# Designing a minibinder against a DnaA C-terminal domain-containing protein

The target was chromosomal replication initiator DnaA C-terminal domain-containing protein.

Target sequence: MKIEHIKDLIEEKTKLKLQTDSRLQHLVYTRAVLFTLCKKYTTSTLYEIGKLVGRDHASVLHGIKLYNQVIQRYDDRYKDLYNEIEFKIRVHLKLSLKHKDIKYYKHKYGKILVEHRQLLRKYRNLQKKTND

Starting binder sequence: DRMALKAALQNMNDEAYPLTKKLKRLVKDPKSPRIRKAVRKASDAVFWLEKFMGTSSERRQRRYARKAQRAIRELEALL

Modelled complex:
């Protein structure tokens, strides 16, 4: 699942535009929910997550800490938002990942490995020709 | 959290495979610094995916997935 999709889910639910310079608390808290869900469910970097809303990686890290240390514990509105969006993410993942186990992904990794070996063979052969 | 890990695996596989194929088509001059760096990043991605596949620790899996994804994105930026 891509980080842009998670942003779209949150913006649809809240009717907010999260890419803004505003530091209003409701936007800060909603962006913190976004950052935390993106970190949990994707392999995107803090830099890439921050680009969704025009923030640097330090701001994303701060937002994740803020969610986990403060918002989740003391503000049920944003905990409920997080849980609702997480449910939608999990439904989407279940539908896109249904009947696929770790054995399936090991097979797909094997295809990457074959392509990579072919890449290295081609590259080494070109190196030999160039040196000759 | 198994579902999140499966999603990470799916994302990495879906991105790494076509980029490796694209690089294979683009490799013409092995002395090009850009191509050399791209081949290194492709190898890094496979290395960290292998480390990911070789552990059952969720914490290590998340770390290795992040490293693999970084290599994949750096490769994409070179192509």
């Amino acid at each position: 699942m891509k980080i842009e999709h998670i942003k779209d889910l949150i913006e649809e639910k809240t009717k907010l535009k999260l890419q803004t310079d505003s530091r209003l608390q409701h936007l800060v808290y909603t962006r913190a929910v976004l950052f935390t869900l993106c970190k949990k469910y994707t392999t995107s970097t803090l830099y890439e997550i921050g680009k969704l809303v025009g923030r640097d990686h330090a701001s994303v890290l701060h937002g994740i800490k803020l969610y986990n240390q403060v918002i989740q514990r003391y503000d049920d509105r944003y905990k409920d938002l997080y849980n609702e969006i997480e449910f939608k993410i999990r439904v989407h993942l279940k539908l896109s990942l249904k009947h696929k186990d770790i054995k399936y992904y090991k097979h797909k990794y094997g295809k990457i490995l074959v392509e990579h070996r072919q890449l290295l063979r081609k590259y080494r052969n070109l190196q030999k020709k160039t040196n000759d | 959290d198994r579902m999140a890990l499966k999603a990470a695996l799916q994302n990495m596989n879906d991105e790494a495979y076509p980029l490796t194929k694209k690089l294979k088509r683009l490799v013409k001059d092995p002395k090009s610094p850009r191509i050399r760096k791209a081949v290194r990043k492709a190898s890094d991605a496979v290395f960290w995916l292998e480390k990911f596949m070789g552990t059952s620790s969720e914490r290590r899996q998340r770390r290795y997935a992040r490293k693999a994804q970084r290599a994949i994105r750096e490769l994409e930026a070179l192509l």

All structures and binding changes described here were predicted by computation, not measured.

## 1. S43Y

S43Y seemed to diminish predicted affinity sharply. Ser43, in the binder's second helix, had hydrogen-bonded to target His116. With tyrosine there, the binder could not be placed reliably, perhaps because the ring needed too much room. Ser43 stayed.

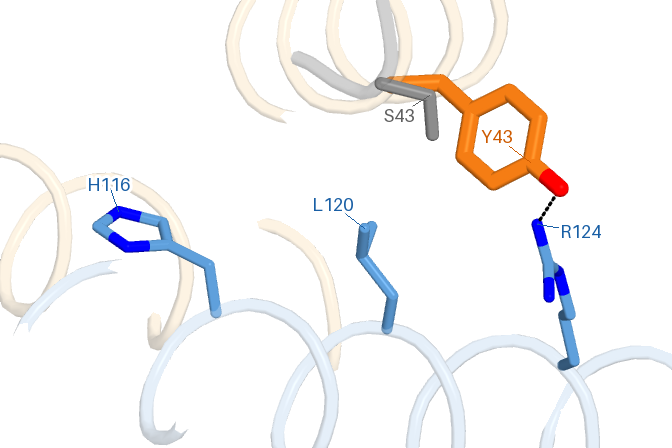
S43Y near target His116, Leu120 and Arg124, with the old side chain gray, the new one orange and target residues blue. Each close-up shows one of several predicted models, with close polar atoms joined by dashes; a bond that most other predictions lack is treated as absent in the text.

## 2. Q10M+P30L

Q10M+P30L was predicted to make the binder bind far worse. First-helix Gln10 had hydrogen-bonded to target Tyr105, while loop residue Pro30 lay against target Tyr123, Leu126 and Gln127. No trustworthy complex emerged to show which change mattered, and both were dropped.

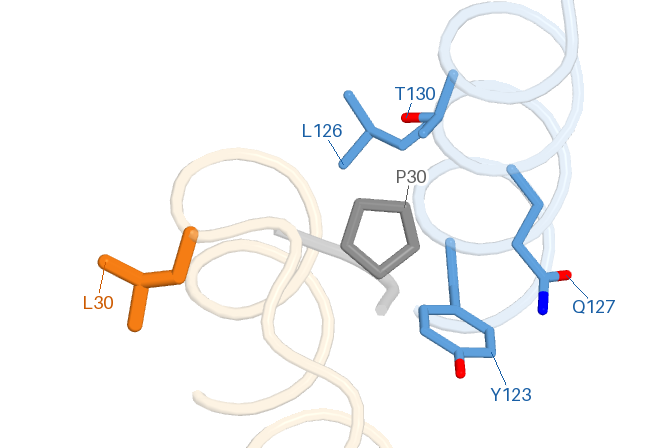
P30L, overlaid on the earlier design's pose, near target Tyr123, Leu126 and Gln127.

## 3. K6N

Swapped into the starting design, K6N hardly altered computed binding. Lys6, in the binder's first helix, had rested on target Leu97 and Tyr105 and hydrogen-bonded to the backbone of Lys100. The shorter asparagine only grazed Leu97 and Tyr105, suggesting that lysine's contacts added little. The change was not kept.

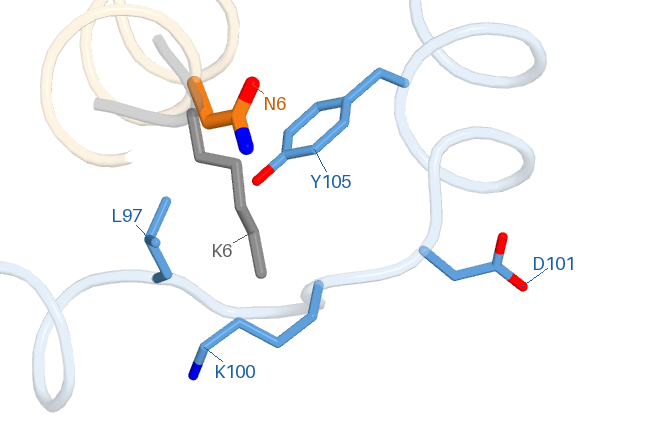
K6N near target Leu97, Lys100 and Tyr105.

## 4. M3L+K24R

Following M3L+K24R, the modelled complex was more stable. At opposite ends of the binder's first helix, Leu3 preserved contact with target Arg90, Leu93 and Lys94, and Arg24 preserved the salt bridge to target Glu115 but lost a hydrogen bond to Gln118. Binder Val27 gained a backbone hydrogen bond to target Lys122. Neither change could be credited alone, and the variant became the best design so far.

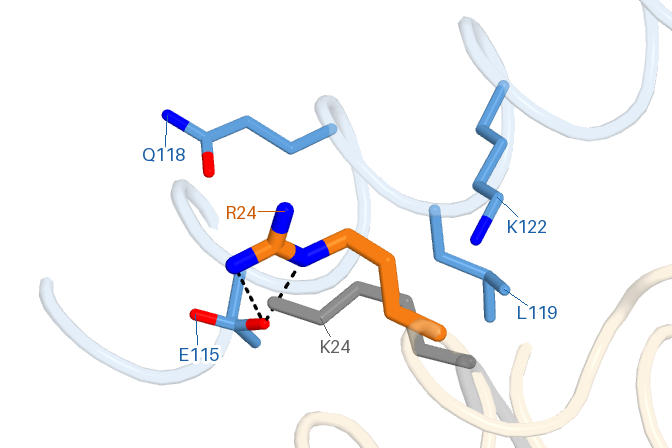
K24R near target Glu115, Gln118, Leu119 and Lys122.

## 5. E50R+Q69M

The prediction for E50R+Q69M was affinity-enhancing. Second-helix Arg50 only brushed target Tyr109 and Leu113, while third-helix Met69 lay against target Thr43 without glutamine's hydrogen bond. Binder Arg24 gained a hydrogen bond to target Gln118, but binder Asp14 lost its salt bridge to target Lys108. These contacts did not clearly explain the gain. Both changes were carried forward.

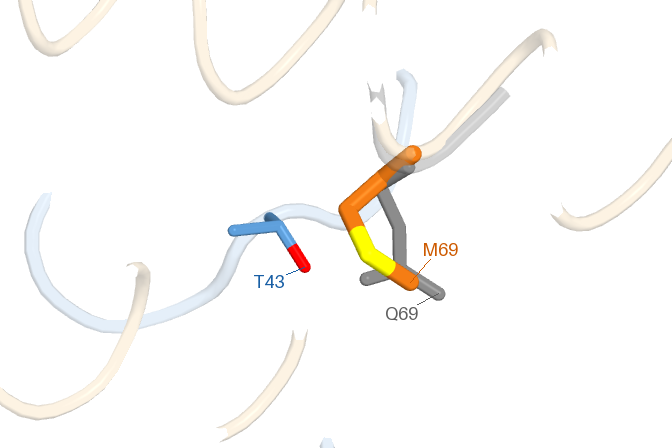
Q69M beside target Thr43.

## 6. Q10L+L23M

Q10L+L23M appeared to reduce computed affinity greatly. In the binder's first helix, Met23 still met target Leu119, while Leu10 added contact with target Tyr104 but could not hydrogen-bond to Tyr105. Losing that polar partner may have been costly, although neither change was tested alone. Both were discarded.

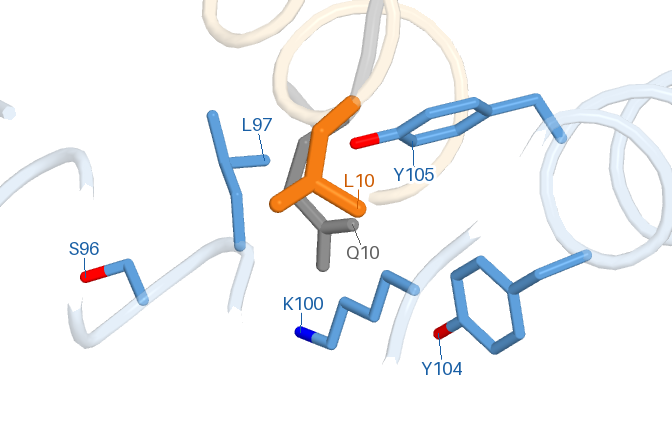
Q10L near target Leu97, Lys100, Tyr104 and Tyr105.

## 7. A42F

A42F made the binder bind worse in the prediction. Second-helix Ala42 had scarcely reached the target, whereas phenylalanine pressed against target Ile112, His116 and Leu119. However, binder Ala16 and Tyr17 lost contact with Ile112, so the ring may have displaced useful packing. Ala42 stayed.

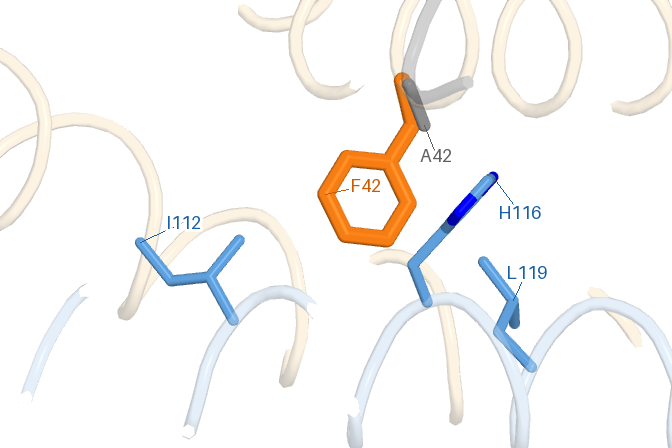
A42F near target Ile112, His116 and Leu119.

## 8. L3E

Introduced into the best design so far, L3E severely impaired predicted binding. The binder's new glutamate touched target Leu93 and Lys94, lost Arg90 and formed no salt bridge. Despite its positive charges, this patch probably preferred a nonpolar partner for its leucine and the hydrocarbon stems of its basic residues. Leu3 was retained.

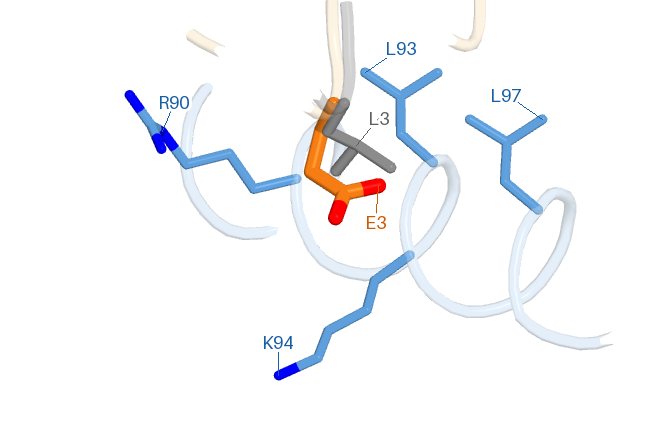
L3E near target Arg90, Leu93 and Lys94.

## 9. D1Q+I35L

After D1Q+I35L, the computed complex was less stable. At the binder's N-terminus, Gln1 touched target Lys40 but gave up aspartate's salt bridge to Arg90. Second-helix Leu35 lost isoleucine's marginal contact with target Tyr123. The missing charge pair was a plausible but unisolated cause, and neither change was kept.

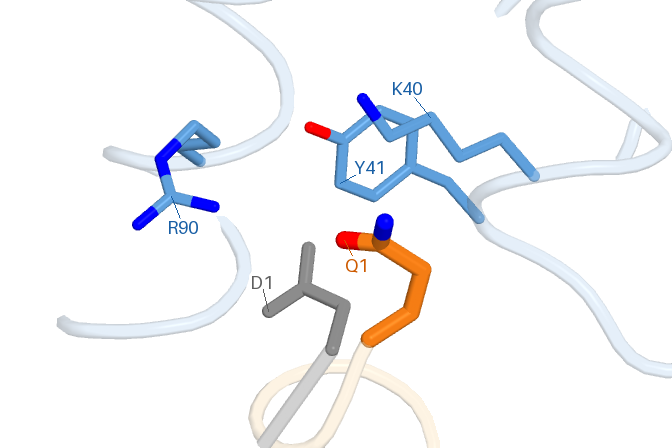
D1Q near target Lys40, Tyr41 and Arg90.

## 10. K21L+P30A

K21L+P30A was predicted to be strongly affinity-reducing. First-helix Lys21 had lain against target Glu115, and binder Pro30 against target Tyr123, Leu126, Gln127 and Thr130. The variant had no dependable bound arrangement. Losing either lysine's charge or proline's rigidity could have contributed, and both residues were restored.

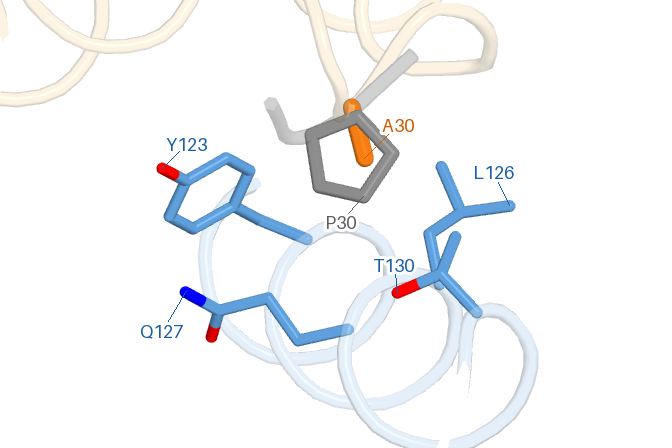
P30A, overlaid on the earlier design's pose, near target Tyr123, Leu126, Gln127 and Thr130.

## 11. R36Y

R36Y seemed to lower modelled affinity drastically. Arg36, in the binder's second helix, had only skimmed target Tyr123, yet with tyrosine the binder's placement became uncertain. So faint a contact did not explain the loss. Arg36 stayed.

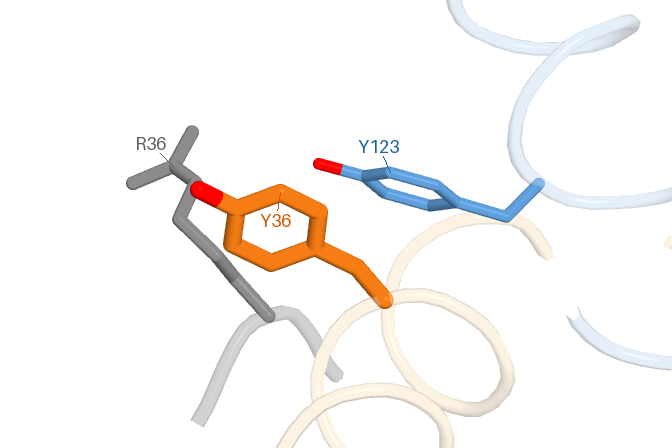
R36Y beside target Tyr123.

## 12. Q10D

Q10D was predicted to make the binder bind far better. Like glutamine, first-helix Asp10 contacted target Leu97, Lys100 and Tyr105 and hydrogen-bonded to the tyrosine. Its carboxylate also formed a salt bridge with Lys100. Adding a complementary charge while preserving the hydrogen bond probably explained the gain, since the methionine and leucine tried earlier offered neither. This became the best design so far.

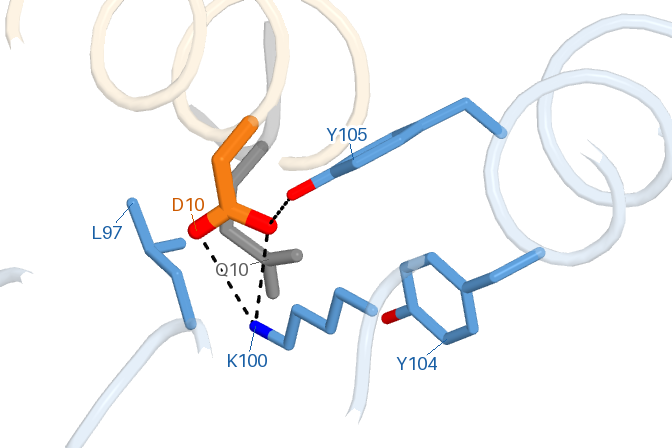
Q10D near target Leu97, Lys100 and Tyr105.

## 13. A4M+R24Q

Placed in the best design so far, A4M+R24Q greatly weakened computed binding. In the binder's first helix, Met4 still met target Tyr41, but nearby Ala7 lost target Leu93. Gln24 made a hydrogen bond to target Glu115 in place of the salt bridge. Added bulk or lost charge could have been responsible, and both changes were dropped.

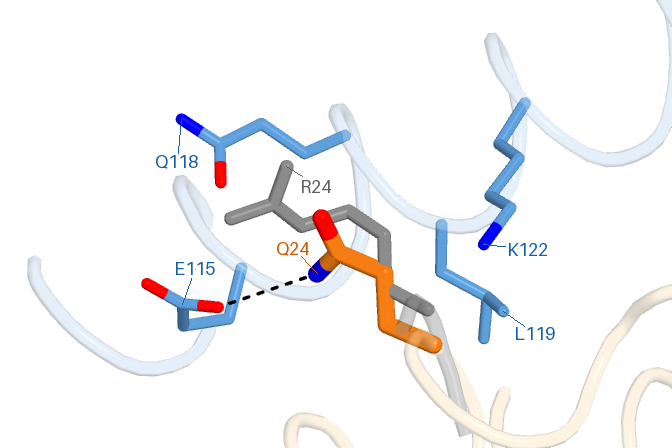
R24Q near target Glu115, Gln118, Leu119 and Lys122.

## 14. R24E+V46T

Following R24E+V46T, the predicted complex was far less stable. Binder Glu24 kept only target Leu119, losing Glu115, Gln118 and Lys122. Second-helix Thr46 traded target Tyr109 for Leu113 and hydrogen-bonded to His116. Repulsion between the two glutamates was plausible, though threonine's share was unknown. Neither change was kept.

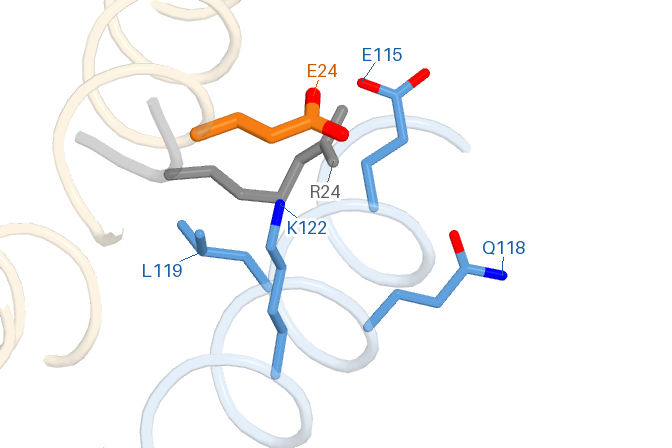
R24E near target Glu115, Gln118, Leu119 and Lys122.

## 15. R36K

R36K was computed to be roughly affinity-neutral. The binder's lysine, like its arginine, barely reached target Tyr123. Set beside R36Y, this suggested that a flexible, positive side chain suited the position better than a ring. The best design so far kept Arg36.

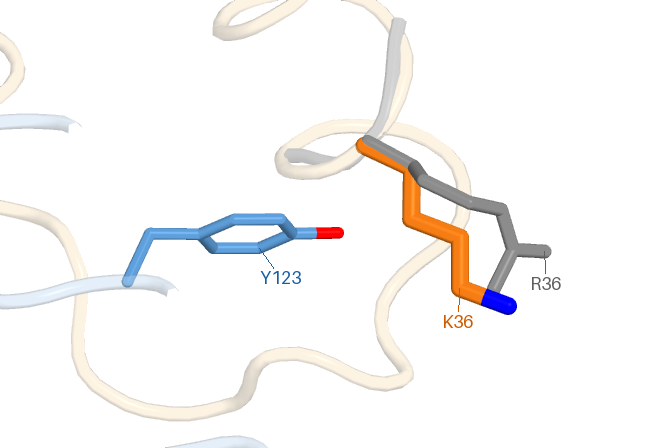
R36K beside target Tyr123.

## 16. V27K+R36K

V27K+R36K appeared to cut predicted affinity steeply. Val27, in the binder's loop, had nestled against target Lys122, Tyr123 and Leu126, and the variant yielded no reliable complex. Because R36K alone was neutral, V27K was the likely cause, perhaps by putting a positive charge against nonpolar side chains and another lysine. The pair was discarded.

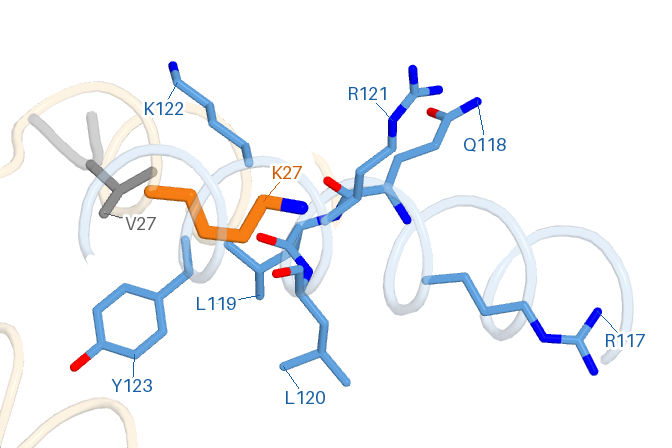
V27K, overlaid on the earlier design's pose, near target Leu119, Lys122 and Tyr123.

## 17. Y17E+V27A

Y17E+V27A made the binder bind far worse in the model. First-helix Tyr17 had covered target Lys111, Ile112 and Glu115, and binder Val27 had met target Tyr123 and Leu126. Both changes removed nonpolar surface, but the variant's placement was uncertain and their effects could not be separated. Neither was adopted.

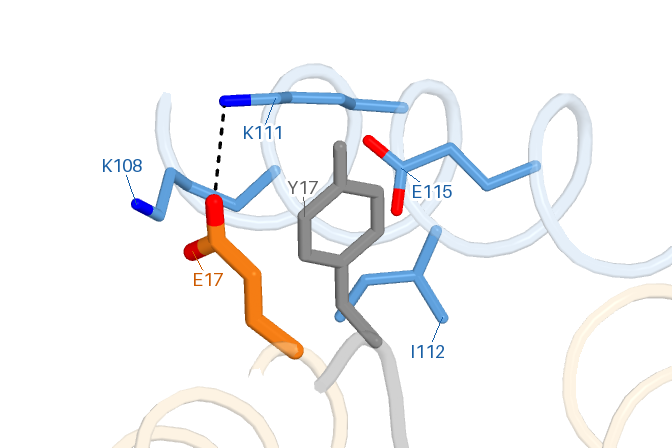
Y17E near target Lys111, Ile112 and Glu115.

## The final design and what the target wanted

The best design overall carried M3L+Q10D+K24R+E50R+Q69M and was predicted to bind far better than the start, with a confidently modelled interface.

Final binder sequence: DRLALKAALDNMNDEAYPLTKKLRRLVKDPKSPRIRKAVRKASDAVFWLRKFMGTSSERRQRRYARKAMRAIRELEALL

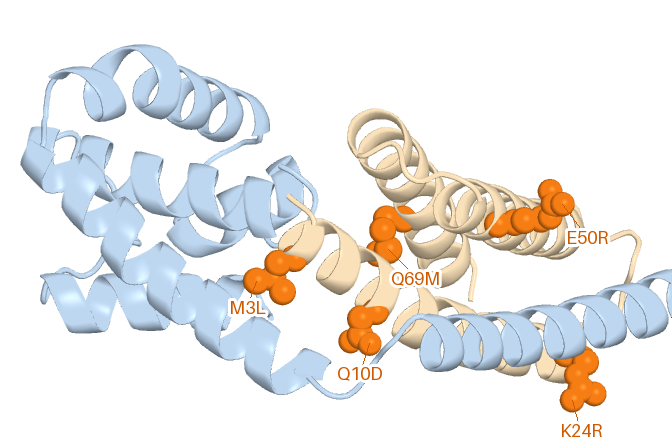
The final complex, with the target pale blue, the binder pale orange and side chains that differ from the start as orange spheres.

The predictions favored an interface carried largely by the binder's first helix and adjoining loops, with charges matched to local partners. The clearest case was Asp10, which paired with target Lys100 while hydrogen-bonding to Tyr105. Paired changes also suggested a need for a positive residue at binder position 24, facing target Glu115, and an acidic one at position 1, near target Lys40 and Arg90.

Around these charges, the predictions favored nonpolar packing from binder Leu3 and Val27 and, less certainly, Tyr17 and Pro30. In the second helix they favored small residues at positions 42 and 43 and arginine or lysine at 36. Binder Arg50 and Met69 were supported only as a pair, and position 6 tolerated asparagine.

The predictions argued against aromatic rings at binder positions 36, 42 and 43, glutamate at 3 and lysine at 27, and probably against giving up the polar contacts at 1, 10 and 24.